# Fitting a minibinder to antibiotic biosynthesis monooxygenase

This site on antibiotic biosynthesis monooxygenase from Actinomycetes mixes two kinds of chemistry. Phenylalanines, prolines and alanines offer nonpolar surface, but among them lie aspartates and a glutamine, whose polar groups are costly to bury without a partner. An 84-residue minibinder had to accommodate both.

Target sequence: MYLAAYHFEGNATELLPAYDKLLAAFPPEQILLHACVTRAGGITVFDACPTEADFTAFSTDPGFAAAIADAGLPPARVEPLGEVHAAHGSRTVPS

Starting binder: MLLEEVLDFLSRSEDGLVKATMRGYSPEQQRELARTVQAFLRHGDDFDAVLREMMSRPDAALFSLFMIRVAWRAYELLMEARAQ

A model of the two together, with the target as the first chain:
């Protein structure tokens, strides 16, 4: 499982509805590991793919870039992070 | 369903994800998406069978988990349209 971060610059209050629109297009049962955080200057979305090759194909798919723009998000700054050694969670944050 | 019929369905879709993807794809990627939808039409929800069929085709560089997810969404929409 390979983790990456997608950084979106802007006002988080405006970015979050656009993120919600994009996420709604993906069934939650297909999510391996995912988190969206707000911070000064924007939002960061952490998402995992089964492999690094899957991440590369997903993050460079021109359809994904088009879907981001259609949702109202600026272009993502993509940060590859690495192989997931361990992941734990006991709660789902709603929305 | 013929490939051109699937392409026509994709081109007319009002679904936000499908519509945006078609705008971002080249004609070659649009055809590969349509072929992936055809694979779902042949195999239904047998995801492993769809993957095996897709891996038997030329050039995996057009293929991604994003494309698979869009093809599944388009397949669901197509099956809903046929049920009405």
């Amino acid at each position: 499982m390979y983790l990456a971060a997608y950084h979106f610059e802007g006002n988080a209050t405006e970015l979050l509805p656009a993120y919600d629109k994009l996420l709604a297009a993906f069934p939650p049962e297909q999510i391996l590991l995912h988190a969206c955080v707000t911070r000064a200057g924007g939002i960061t979305v952490f998402d995992a793919c089964p492999t690094e090759a899957d991440f590369t194909a997903f993050s460079t798919d021109p359809g994904f870039a088009a879907a981001i723009a259609d949702a109202g998000l600026p272009p993502a700054r993509v940060e590859p992070l690495g192989e997931v050694h361990a992941a734990h969670g006991s709660r789902t944050v709603p929305s | 369903m013929l490939l051109e019929e699937v392409l026509d369905f994709l081109s007319r879709s009002e679904d936000g994800l499908v519509k945006a993807t078609m705008r971002g794809y080249s004609p070659e990627q649009q055809r590969e998406l349509a072929r992936t939808v055809q694979a779902f039409l042949r195999h239904g929800d047998d995801f492993d069978a769809v993957l095996r069929e897709m891996m038997s085709r030329p050039d995996a560089a057009l293929f991604s988990l994003f494309m698979i997810r869009v093809a599944w969404r388009a397949y669901e929409l197509l099956m809903e349209a046929r049920a009405q």

All structures and outcomes here were computed by a prediction model, not measured, and real binding may differ. Each step was compared with the reference, meaning the best design up to that point.

Step 1. Y25A+L65M was predicted to weaken recognition of the target sharply. The binder's loop residue Y25 had hydrogen-bonded to target D61 and rested on P62 and G63, while its L65, in helix 5, lay against target P50 and D54. The variant could not be placed reliably, and neither substitution could be blamed alone.

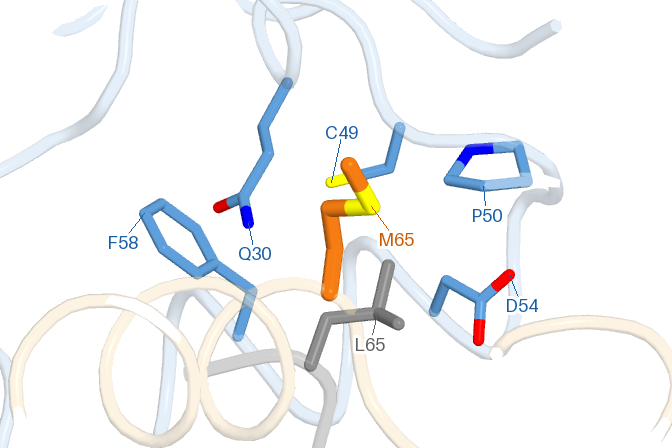
L65M near target P50, D54 and F58, with the old side chain gray, the new one orange and target residues blue. The close-ups each come from a single predicted structure, whose polar contacts are dashed; the text counts only contacts that most of the models share.

Step 2. The G24L+F63V form was modelled as gripping far less tightly. Binder G24, in helix 2, had grazed target P62 and A66, and the binder's loop residue F63 had brushed target A57. No dependable complex emerged. Leucine may have needed more room than glycine left, but it was not tested separately.

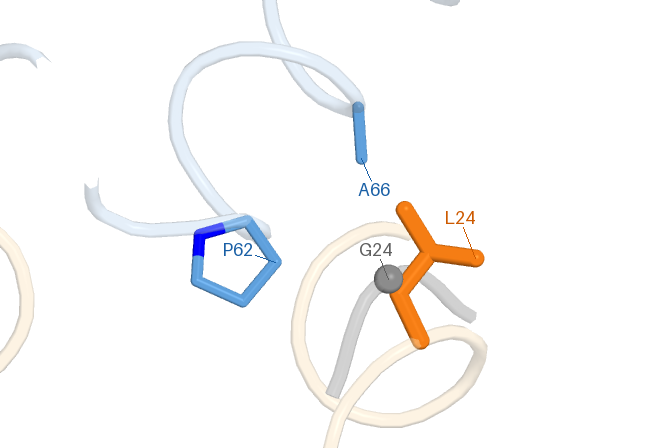
G24L beside target P62 and A66.

Step 3. The F66L variant's estimated affinity was far below the reference's. In helix 5, binder F66 had nestled among target F26, F58, D61, G63, F64 and A67. With leucine there was no convincing bound arrangement, suggesting that a smaller aliphatic group could not replace a ring in this aromatic pocket.

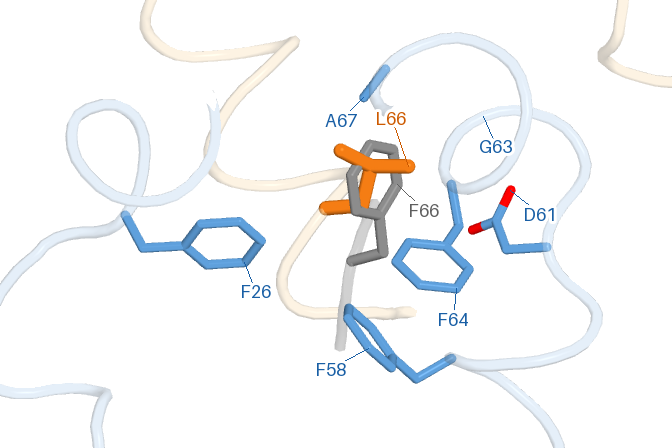
F66L among target F26, F58, F64 and A67.

Step 4. For A20W, the computed verdict was strongly unfavorable. Binder A20, in helix 2, had sat against target D70. The tryptophan variant's placement was uncertain, plausibly because so large a ring could not fit where a methyl group had.

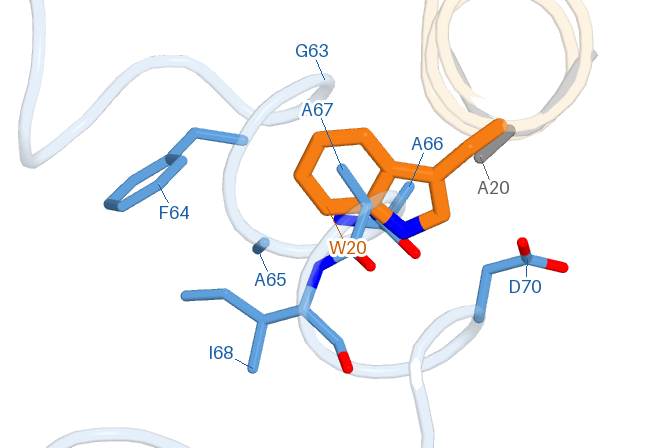
A20W laid onto the earlier design's pose, near target A66, A67 and D70.

Step 5. With F66N+R69W, recognition was expected to deteriorate. The binder gave up its pocket-filling ring and a helix 5 arginine that had touched target F26 and F58 and hydrogen-bonded to the backbone of Q30. No trustworthy structure showed what either replacement did.

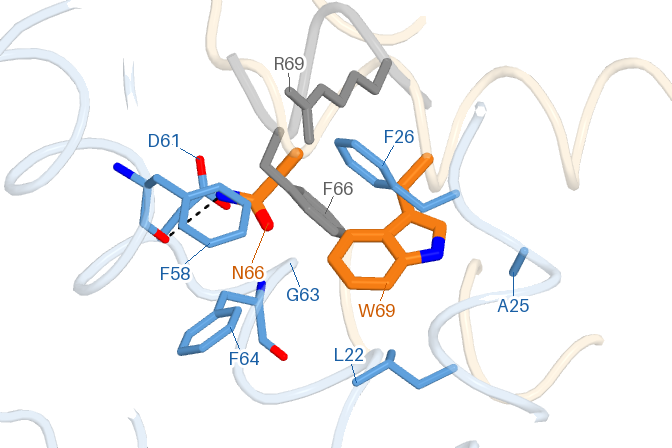
F66N+R69W with target A25, F26, F58 and F64.

Step 6. The W72Q form was predicted to hold the target much more tightly and became the reference. In the binder's helix 5, tryptophan had only skimmed target Q30, whereas glutamine hydrogen-bonded to it. The gain may have come from that bond or from removing a bulky, poorly engaged ring beside a polar residue.

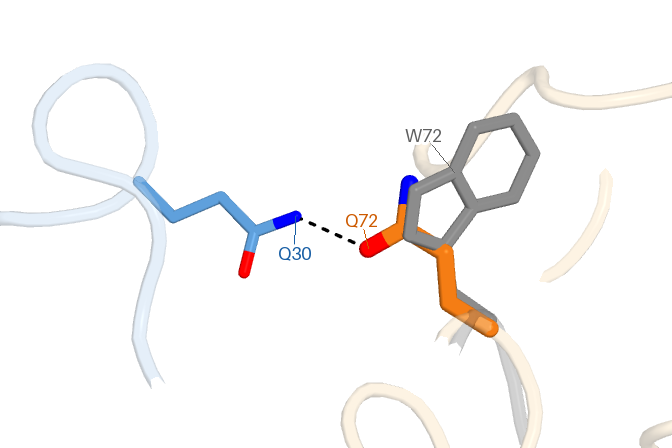
W72Q beside target Q30.

Step 7. Affinity with T21N+R69Y was estimated to be much lower than the reference's. Binder T21, in helix 2, had lightly touched target G63. In this reference, binder R69 lay on target F26 and P27 and hydrogen-bonded to the backbone of A25. The variant lacked a reliable pose, leaving the cause unresolved.

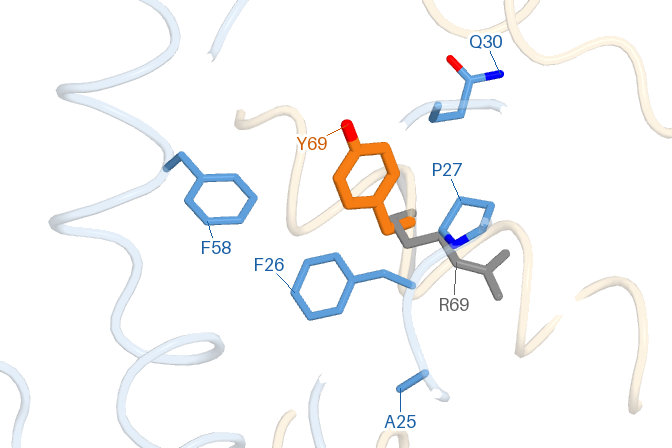
R69Y near target A25, F26, P27 and Q30.

Step 8. R69Q was computed to be neutral and was not kept. Glutamine rested on target P27 and Q30, while binder R73 took over the hydrogen bond to the backbone of target A25. Binder Q72 lost its bond to target Q30, and binder F66 its contact with target A67. Gains and losses apparently balanced.

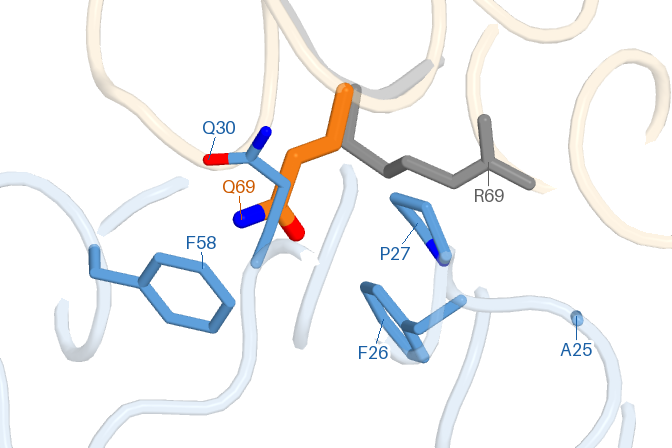
R69Q near target A25, F26, P27 and Q30.

Step 9. L65H was expected to impair recognition severely. The binder's leucine had by now been touching target P50, D54 and F58, but histidine reached only P50. Binder F66 also lost target A67, and new contacts elsewhere did not compensate. A flat, polar ring probably suited this patch less well than a branched hydrocarbon.

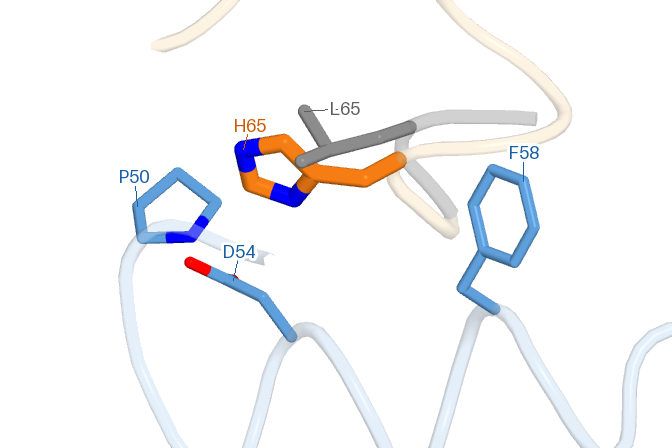
L65H with target P50, D54 and F58.

Step 10. The Y25R form had a far weaker predicted grip. Arginine might in principle have paired with target D61, yet no credible complex resulted. Tyrosine's likely advantage was combining a hydrogen bond to that aspartate with a ring lying over target P62 and G63.

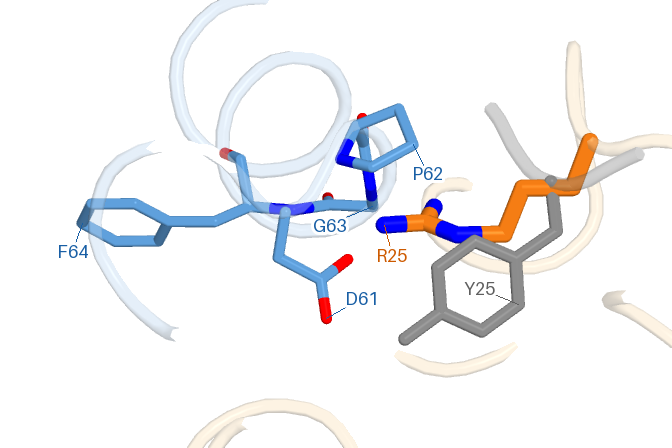
Y25R laid onto the earlier design's pose, near target D61, P62 and G63.

Step 11. The L51R variant's estimated affinity exceeded the reference's, and the substitution was carried forward. Binder L51, in helix 4, had made no consistent contact. Arginine formed a salt bridge with target D54, so its reach and positive charge probably explained the gain.

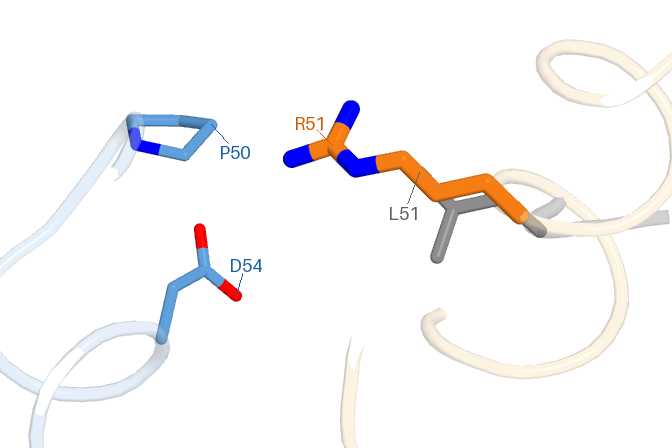
L51R near target P50 and D54.

Step 12. The prediction for F63V+R69Q was favorable, and both joined the reference. Binder V63 brushed target A57 just as phenylalanine had. Binder Q69 again settled on target P27 and Q30, while binder R73 both hydrogen-bonded to and leaned on target A25. Binder Q72 lost its bond to target Q30, so that bond seemed dispensable. R69Q alone had been neutral before L51R, which hinted at a role for valine, but the contacts did not settle the credit.

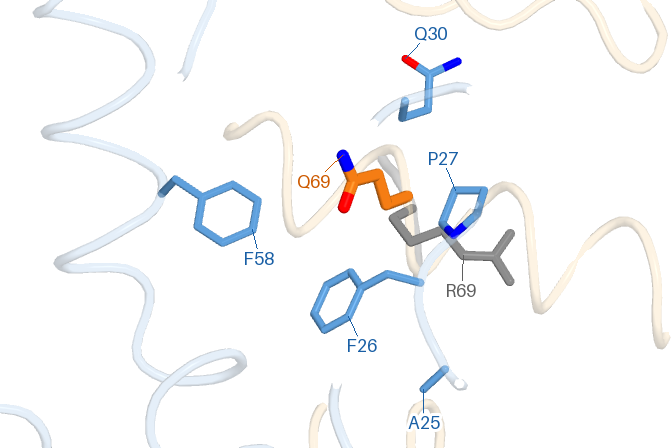
R69Q with target A25, P27 and Q30.

Step 13. With T21N, modelled recognition deteriorated greatly. Asparagine pressed against target G63, which threonine had only grazed. Binder Q69 gained target F26, but binder L65 lost target F58, and binder R73 let go of target A25. The longer polar side chain may have fitted badly so near the target's backbone.

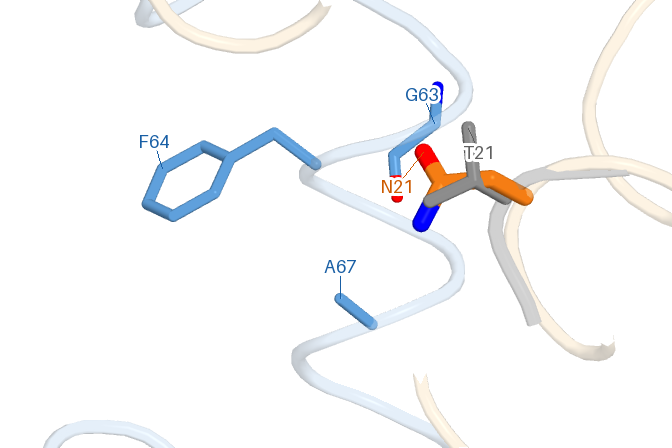
T21N near target G63, F64 and A67.

Step 14. The F47P form was predicted to grip about as tightly, leaving the reference unchanged. Binder F47, in helix 4, had rested against target Q30, which proline hardly reached, and binder R73 lost its packing against target A25. Neither contact appeared to contribute much.

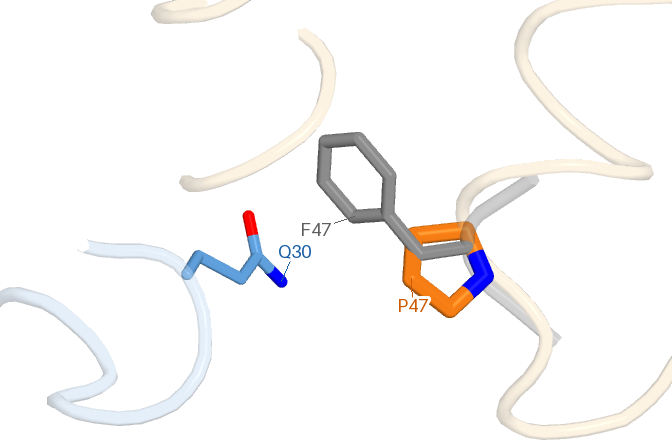
F47P beside target Q30.

Step 15. Estimated affinity with T21A was close to the reference's, and threonine stayed. Alanine also just grazed target G63, while binder A20 gained target A66 and A67. Binder R73 lost target A25 here too, so the asparagine's own fit seemed the likelier problem in step 13.

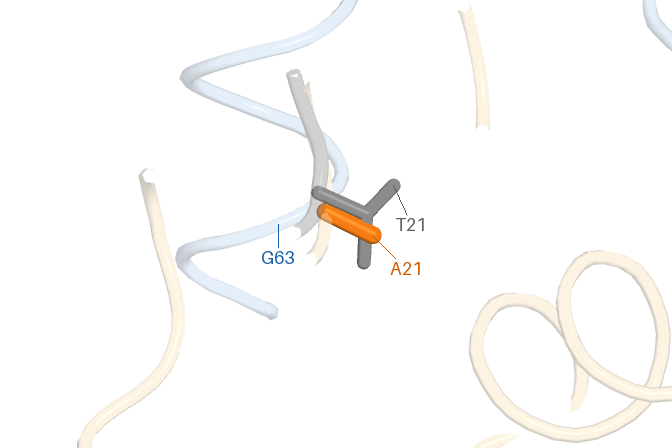
T21A beside target G63.

Step 16. D48E was judged neutral in the prediction and was not adopted. Neither acid at this position in the binder's helix 4 made lasting contact with the target, so lengthening the side chain presumably changed little.

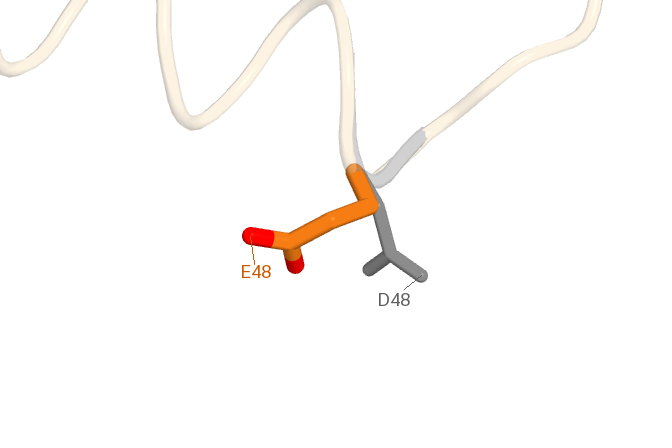
D48E, with no target residue close enough to be drawn.

Step 17. A20M+R51Q was expected to erode recognition badly and was set aside. Methionine kept contact with target D70 and added A66, but glutamine lost the salt bridge to target D54, and binder R73 disengaged from target A25. Lost charge, crowding at binder position 20, or both could have been responsible.

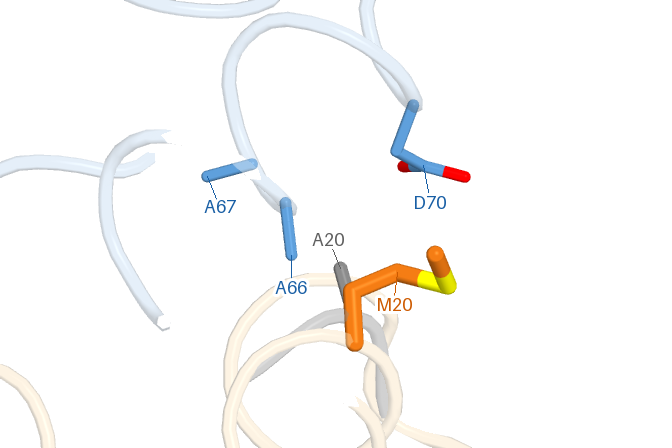
A20M near target A66, A67 and D70.

The best design carried L51R+F63V+R69Q+W72Q and was predicted to bind far better than the start.

Final binder: MLLEEVLDFLSRSEDGLVKATMRGYSPEQQRELARTVQAFLRHGDDFDAVRREMMSRPDAALVSLFMIQVAQRAYELLMEARAQ

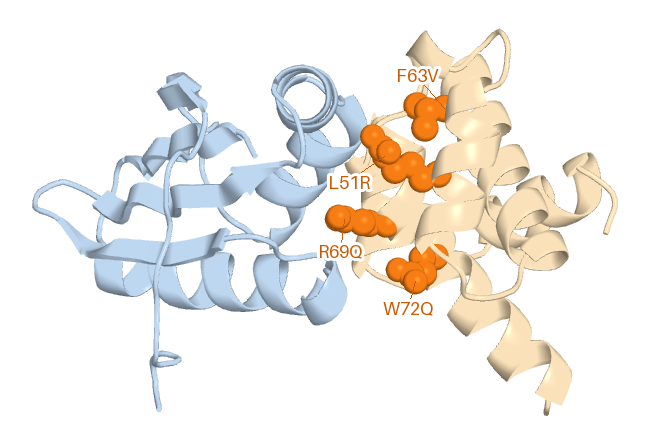
The final complex, with the target pale blue, the binder pale orange and side chains that differ from the start as orange spheres.

The predictions favored a binder built around three side chains: F66 in the pocket lined by target F26, F58 and F64; Y25, offering a ring and a hydroxyl at target D61 to G63; and L65 against target P50, D54 and F58. Single replacements at each were very costly.

Around that core, they favored an arginine at binder position 51 to meet target D54, and glutamine over tryptophan at binder position 72. The final model also paired binder R23 with target D70, though that position was never varied. Binder position 69 accepted arginine or glutamine, with glutamine faring best alongside V63 and R51, while positions 47 and 48 tolerated the changes tried.

The main thing to avoid appeared to be added bulk on the target-facing side of the binder's helix 2. Every variant that enlarged A20, T21 or G24 fared much worse, although only A20W and T21N showed this alone. There, the predictions favored side chains small enough to let the two proteins sit close.